# Editing a minibinder against a Eubacteriales carrier domain-containing protein

The target was a carrier domain-containing protein from Eubacteriales, possibly just one domain of it.

Target sequence: MKEITKEEILEIVNSVQGVEVTINQCDDNLLELGLDSIKFIQIIVSLEETFECEIPDEKLLLTEMNSISKMLEVIQLAVSESNKSTFESSDI

Starting binder: SREFAWRFLERLLRRLLRLNANDERVRQILQEVVDEAKAGDGDPEDIARSLYERLKDTERKELRELVLELYDFISEAADQ

Structure prediction before any mutation:
């Protein structure tokens, strides 16, 4: 299983204008730190491109991904599922 | 970039369909926009504009504000 770090997630989250989160705020609710729906989707797309995964639609809710720690958990699972399910063509 | 703008639109539309599953009129509009995006060779800005024009007069204030912000964002994202 690939080890994805909070710092990698944090770097992607902080690449979005108007969002500044420190490593000490990894459990903090991002909505209270300036995240909105547009910025959330920017982060999601960037995470999927960086880690070459697809986040399940059920997890595309702010209740499921409203902190760095939750984003990390979801991404680790999505990457793990992508690595296990390689029997279908995944040409990009 | 253009590719980023398309991926952004796809993820946003999926999220909106899920969040608005109980609002049949909004869901229908969103599905029609998804179908336009998959069928056409248009620009991401065209899809964002279509969504704005269809939802700018909705009674749901959050959707009106979202589609306006989306259009501005997509225009900037496509330039990068």
């Amino acid at each position: 299983m690939k080890e994805i770090t909070k710092e990698e997630i944090l770097e992607i989250v902080n690449s979005v204008q108007g969002v500044e989160v420190t490593i000490n705020q990894c459990d903090d609710n991002l909505l209270e730190l300036g995240l909105d729906s547009i910025k959330f989707i920017q982060i999601i797309v960037s995470l999927e491109e960086t880690f070459e995964c697809e986040i399940p639609d059920e997890k595309l809710l702010l209740t499921e991904m409203n902190s760095i720690s939750k984003m990390l958990e979801v991404i680790q699972l999505a990457v793990s599922e992508s690595n296990k399910s390689t029997f279908e063509s995944s040409d990009i | 970039s253009r590719e980023f703008a398309w991926r952004f639109l796809e993820r946003l539309l999926r999220r909106l369909l899920r969040l608005n599953a109980n609002d049949e009129r909004v869901r229908q509009i969103l599905q029609e926009v998804v179908d336009e995006a998959k069928a056409g060779d248009g620009d991401p800005e065209d899809i964002a504009r279509s969504l704005y024009e269809r939802l700018k007069d909705t009674e749901r204030k959050e959707l009106r504000e979202l589609v306006l912000e989306l259009y501005d964002f997509i225009s900037e994202a496509a330039d990068q």

All structures and outcomes here were computed by prediction, not measured in an assay.

## Step 1: position 15

The edit was R to F at position 15, in binder helix 1. The arginine lay against target F40 and I41 and hydrogen-bonded to the L60 backbone. With this edit, predicted affinity rose, and the variant became the running best. F15 touched target F40, I41, L60 and L62, so a ring probably suited this hydrophobic patch better than a charge.

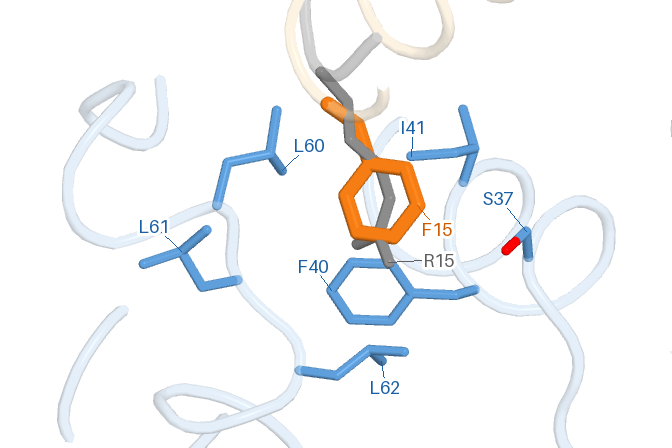
R to F at position 15, with the old side chain gray, the new one orange, and target residues including F40, I41 and L62 blue. The close-ups each come from a single predicted structure, whose polar contacts are dashed; the text goes by what most predictions agree on, which may be fewer bonds.

## Step 2: position 18

R to A at position 18 shortened a helix 1 residue that touched target D57 and E58 and hydrogen-bonded to the D57 backbone. Incorporating it reduced predicted affinity, so it was dropped. A18 reached only target L61, and binder F15 left target L60. The lost contacts apparently went uncompensated in this background.

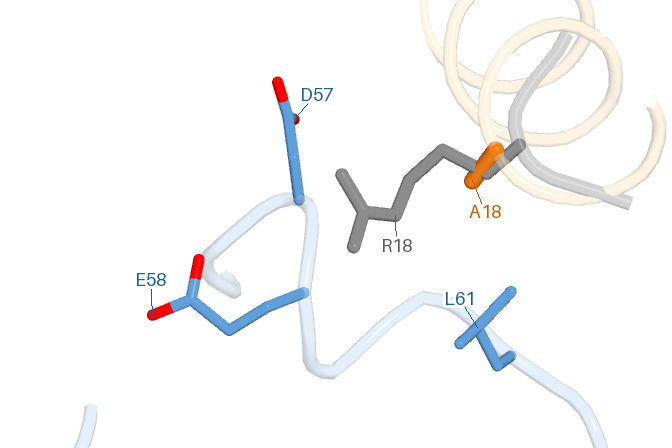
R to A at position 18, with target D57, E58 and L61.

## Step 3: position 15

F to Y at position 15 added a hydroxyl to the ring contacting target F40, I41, L60 and L62. In the prediction, the variant looked neither better nor worse than the running best, and F15 stayed. Tyrosine kept all those partners except L62, suggesting that the ring was what mattered.

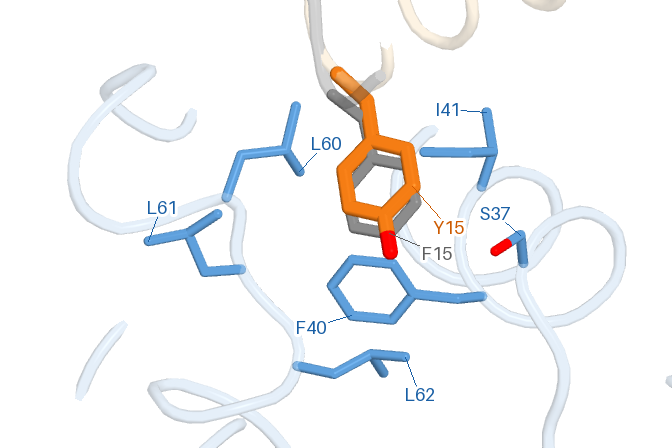
F to Y at position 15, near target F40, I41, L60 and L62.

## Step 4: positions 4, 11 and 38

This step combined F to Y at position 4 and R to K at position 11, in helix 1, with K to Q at position 38, in helix 2. Binder F4 and R11 touched target V45, R11 also paired with target E48, and K38 had no lasting contact. Predicted binding improved, and all three were carried forward.

Y4 still met V45, K11 kept only the E48 salt bridge, and Q38 had no steady partner. These contacts did not explain the gain, and no edit could be credited alone.

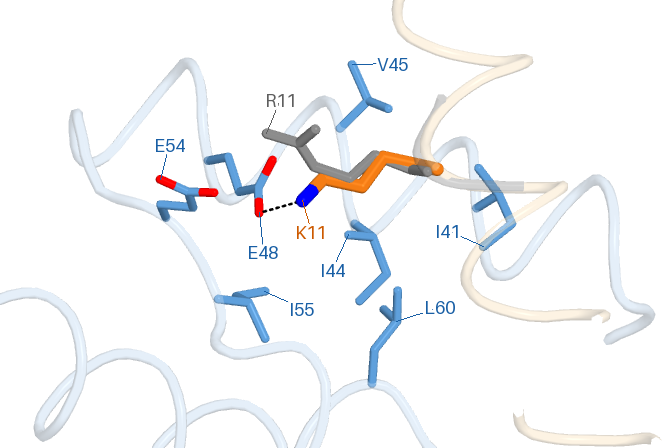
R to K at position 11, near target I41, V45 and E48.

## Step 5: position 69

E to D at position 69 shortened a helix 4 acid that sat near another acid, target D36. Modelled affinity stayed where it was, and the edit was not kept. D69 grazed target I38, and binder K11 gained target I41. Any relief of charge repulsion seemed unimportant.

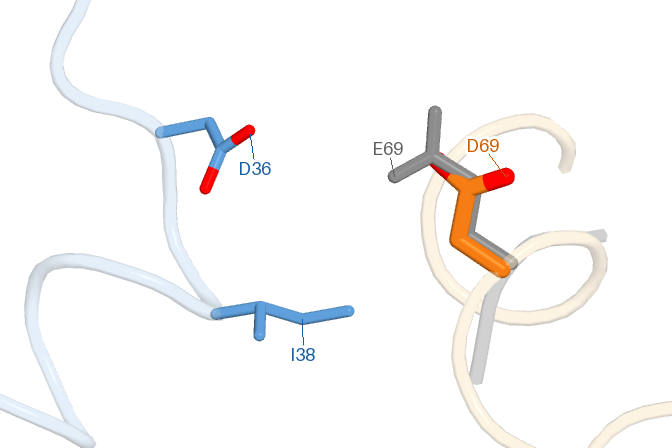
E to D at position 69, with target D36 and I38.

## Step 6: position 12

L to F at position 12 enlarged a helix 1 residue whose only partner was target I41. Incorporating it boosted predicted affinity, giving a new running best. F12 covered target S37, I38 and I41, and binder K11 settled against target I41, I44 and L60, although F15 lost L60 and L62. The broader ring probably buried more nonpolar surface.

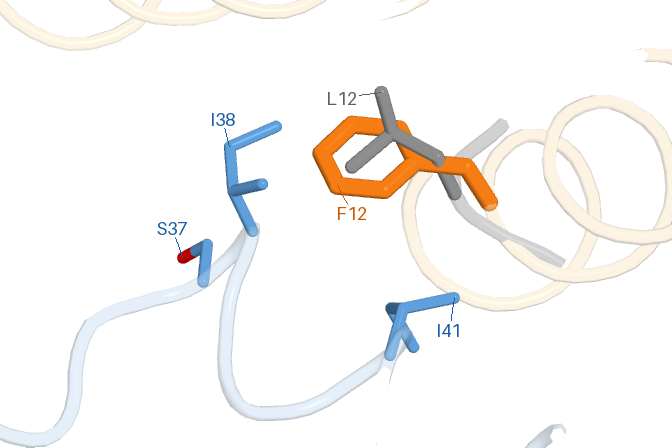
L to F at position 12, with target S37, I38 and I41.

## Step 7: positions 8, 11 and 12

Helix 1 received F to N at position 8, K to N at position 11 and F to Y at position 12. Between them, the two rings had covered target S37, I38, I41 and Q42, while K11 touched I41, I44 and L60 and paired with E48. The modelled variant looked like a far worse binder than the running best and was discarded.

The binder shifted on the target. N8 and Y12 hydrogen-bonded to target Q42, Y12 also to the I38 backbone, and N11 met V45. The new polar bonds probably could not replace the lost packing and the salt bridges of binder K11 and R14.

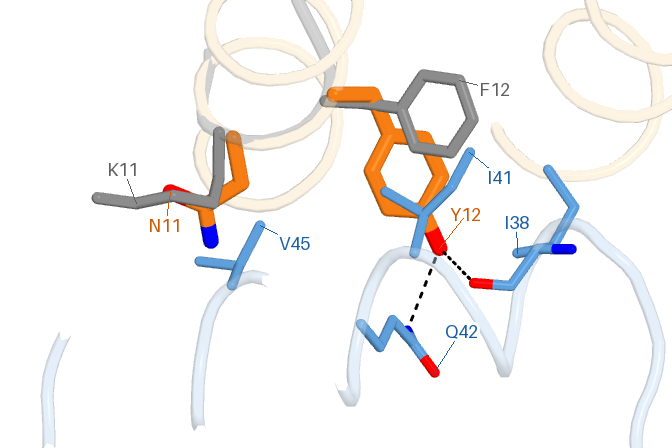
K to N at position 11 and F to Y at position 12, with the old binder laid onto the new pose, near target I38, I41, Q42 and V45.

## Step 8: position 14

R to K at position 14 changed a helix 1 residue that touched target D57 and formed a salt bridge with it. Computed binding was preserved, and R14 remained. Lysine made the same contacts, so either positive side chain seemed adequate.

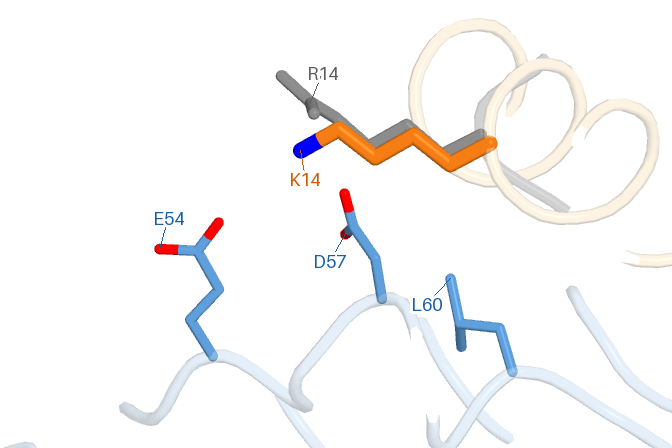
R to K at position 14, with target E54, D57 and L60.

## Step 9: positions 18, 19 and 21

The edits were R to A at position 18 and L to E at position 19, in helix 1, plus A to R at position 21 in the following loop. R18 had rested on target E58 and L61, L19 only brushed L61, and A21 had no steady partner. With these edits, predicted affinity rose, and all three entered the running best.

A18 and E19 both met target L61, R21 grazed it, and E19 hydrogen-bonded to the L62 backbone. Binder F15 regained target L60 and L62, while R14 lost its bridge to D57. Since A18 alone had hurt in step 2, its value probably depended on context, perhaps by leaving room for E19.

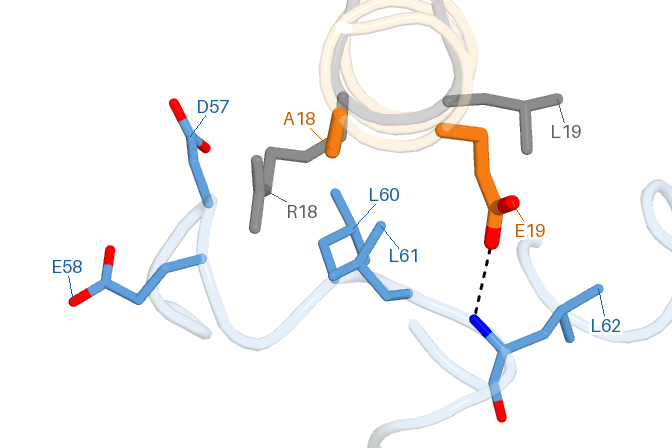
R to A at position 18 and L to E at position 19, near target E58, L61 and L62.

## Step 10: position 7

R to W at position 7 replaced a helix 1 residue that touched target V45 and paired with E49. Incorporating it did not alter predicted affinity, so R7 stayed. W7 lay against both residues, and binder R14 regained its bridge to target D57, possibly offsetting the lost charge pair.

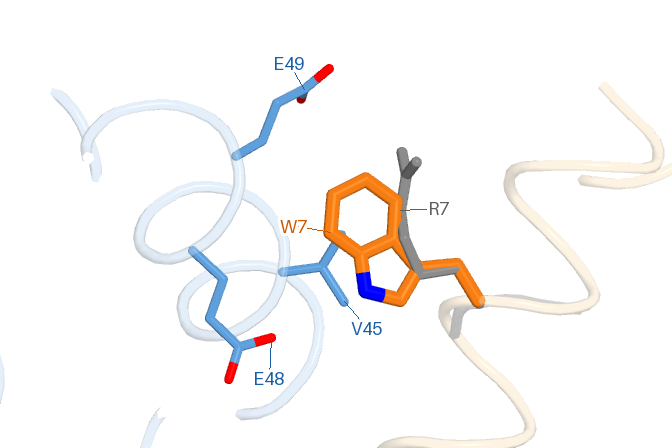
R to W at position 7, with target V45, E48 and E49.

## Step 11: position 69

E to D at position 69 came up again, with the glutamate now just skimming target I38. The variant looked no stronger or weaker than the running best in the prediction, and was set aside. D69 sat more firmly on I38, apparently to little effect.

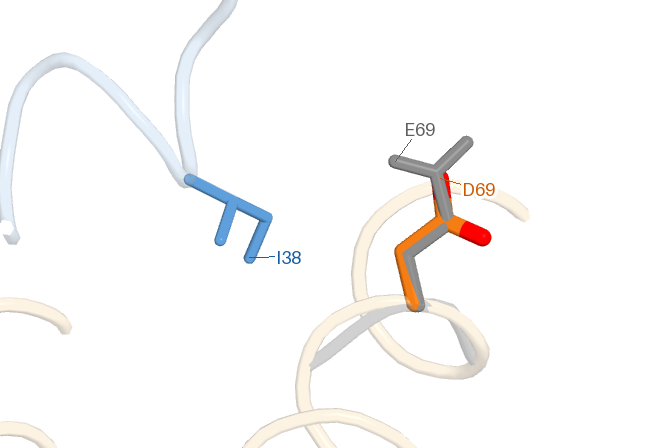
E to D at position 69, with target I38.

## Step 12: positions 11, 21 and 66

This step made K to R at position 11, R to A at position 21 and, in helix 4, L to F at position 66. K11 had lain along target I41, I44 and L60 while pairing with E48, R21 grazed L61, and L66 touched S37. Predicted binding was severely impaired, and none was kept.

R11 touched target V45, bridged to E48 and D57 and hydrogen-bonded to the I55 backbone. A21 had no steady contact, and F66 added target I38. Losing the lysine's nonpolar packing may have mattered, but the edits were not separated.

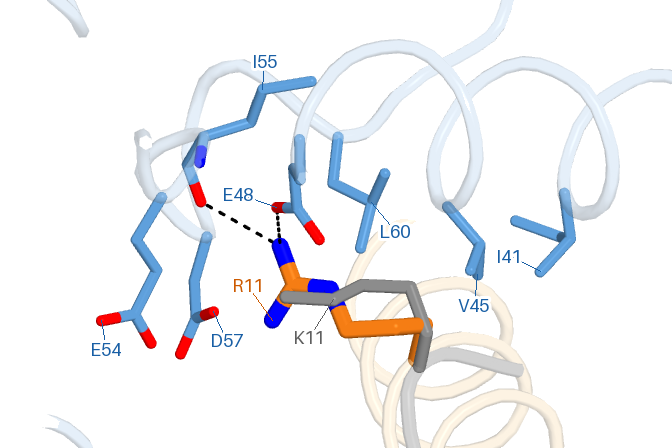
K to R at position 11, near target V45, E48, I55 and D57.

## Step 13: positions 14, 19 and 73

R to K at position 14 came with E to N at position 19 and, in helix 4, F to R at position 73. R14 had brushed target D57 and L60, E19 held L61 and the L62 backbone, and F73 covered I38 and Q42. With these edits, computed affinity fell sharply, and the running best stood.

K14 bridged to target E54 and D57, N19 bonded to the L60 backbone instead of L62, and R73 kept only I38. Binder F15 also left target L60. Lysine had been neutral in step 8, making the other two edits likelier causes.

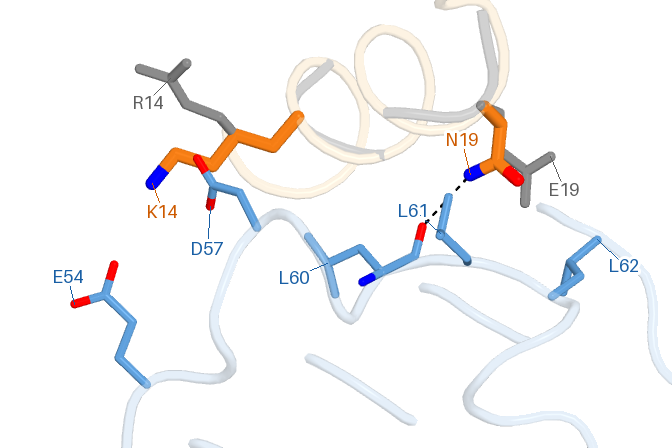
E to N at position 19 and R to K at position 14, near target E54, D57, L60 and L62.

## Step 14: position 18

A to I at position 18 put a branched side chain where alanine touched target L61. Incorporating it reduced predicted affinity, so alanine stayed. I18 reached target D57, L60 and L61, but binder E19 lost both L61 and its bond to the L62 backbone. The extra bulk probably displaced a more useful neighbour.

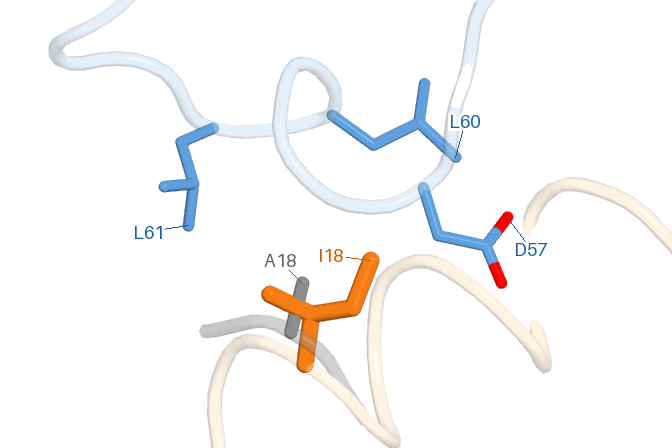
A to I at position 18, with target D57, L60 and L61.

## Step 15: positions 18, 66 and 73

The edits were A to L at position 18, L to E at position 66 and F to W at position 73. A18 had touched target L61, L66 had met S37, and F73 had covered I38 and Q42. In the prediction, this looked like a worse binder than the running best, and it was dropped.

L18 added target E58, E66 hydrogen-bonded to S37, and W73 kept the old ring's partners. Binder E19 again lost L61 and L62, consistent with crowding from position 18, though the other edits may have contributed.

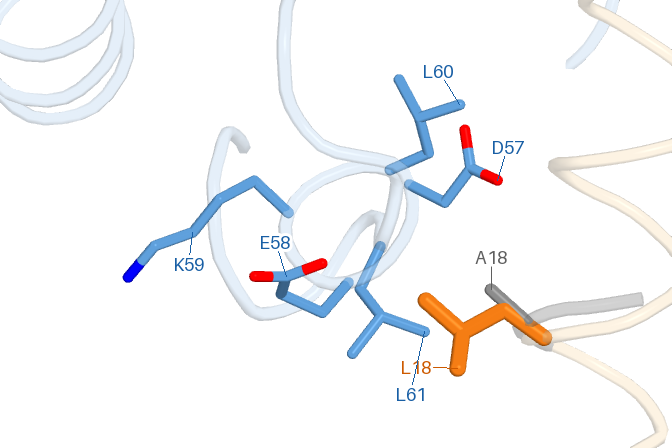
A to L at position 18, near target D57, E58 and L61.

## Step 16: position 3

E to R at position 3 reversed a charge early in helix 1 that had no lasting target contact. Predicted binding was preserved, and the edit was left out. R3 found no partner either, presumably being too distant.

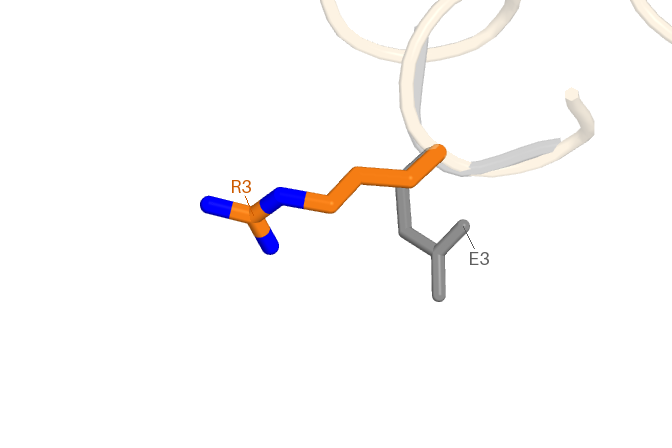
E to R at position 3, with no target residue close enough to draw.

## Step 17: position 8

F to Y at position 8 altered the ring resting on target I38, I41 and Q42. Modelled affinity held steady, and F8 was retained. Y8 still touched I41 and Q42 and hydrogen-bonded to the I38 backbone, apparently an even trade for packing against I38.

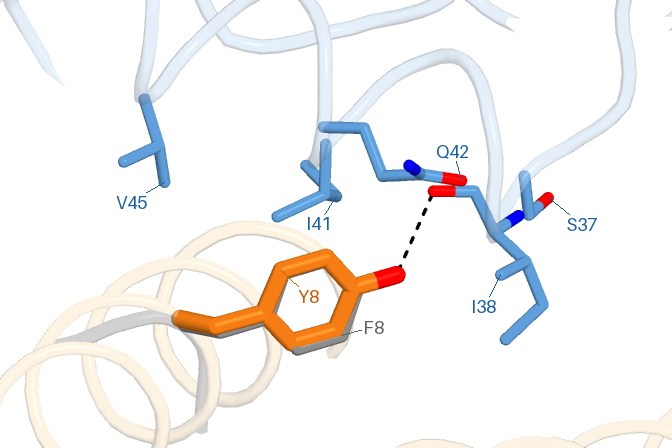
F to Y at position 8, near target I38, I41 and Q42.

## Step 18: positions 8, 12 and 18

F to L at position 8 was combined with F to I at position 12 and A to R at position 18. The rings had spanned target S37, I38, I41 and Q42, and A18 had touched L61. Incorporating these edits greatly reduced predicted affinity, and they were discarded.

L8 met target I41, Q42 and V45, while I12 kept only I41. R18 reached D57, E58 and L61, and binder E19 came off L61. Uncovering target I38 was a plausible cost, though it was not tested alone.

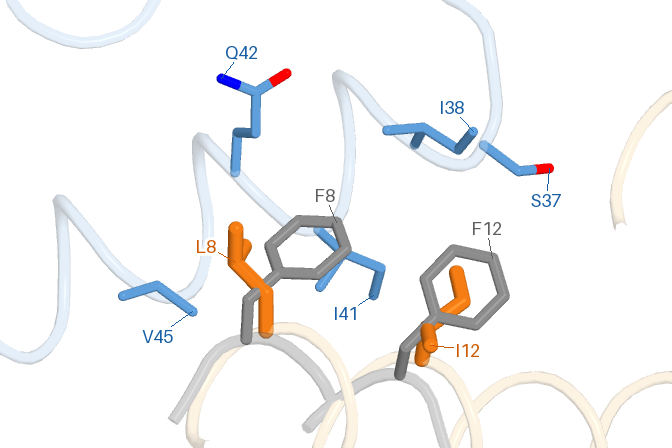
F to L at position 8 and F to I at position 12, near target I38, I41 and Q42.

## Step 19: position 69

E to R at position 69 reversed the charge of a residue that scarcely reached target I38. The modelled variant looked neither better nor worse than the running best and was not adopted. R69 stayed marginal, although binder L66 and L70 gained I38. Charge here seemed to matter little.

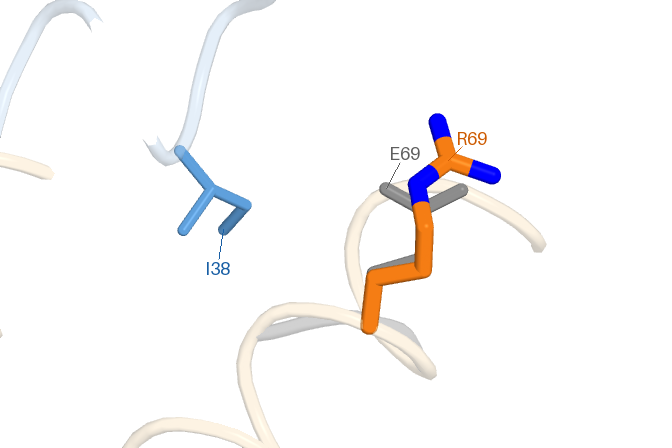
E to R at position 69, with target I38.

## What the predictions favored

The overall best was the design from step 9, which included the edits of steps 1, 4 and 6 and was predicted to bind far better than the start.

Final binder: SREYAWRFLEKFLRFLLAENRNDERVRQILQEVVDEAQAGDGDPEDIARSLYERLKDTERKELRELVLELYDFISEAADQ

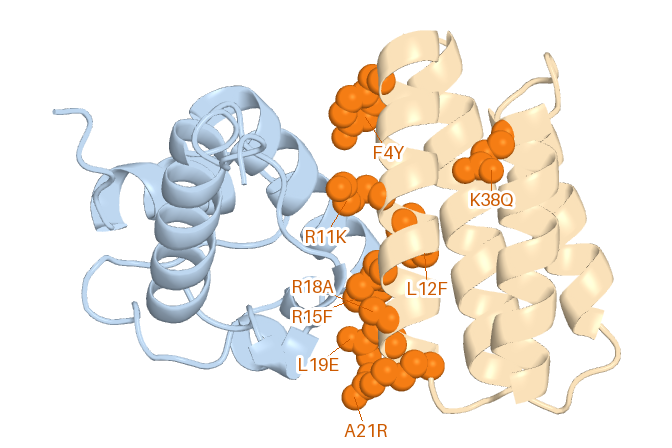
The final complex, with the target pale blue, the binder pale orange, and side chains that differ from the start as orange spheres.

The predictions favored aromatic rings at binder positions 8, 12 and 15, covering the hydrophobic surface of target I38, F40, I41, L60 and L62. Phenylalanine served at all three, and tyrosine was tolerated at 8 or 15. Beside them, a small residue at 18 seemed to let binder E19 reach target L61 and the L62 backbone. Binder K11, combining nonpolar packing with a bridge to target E48, and F73, over target I38 and Q42, also looked favorable, though that evidence came from combined edits.

Binder positions 3, 7, 14 and 69 tolerated the single edits tried. The predictions argued against bulk at 18 alongside E19, and against combinations that replaced interface rings with smaller or polar side chains, even when these brought new hydrogen bonds or salt bridges.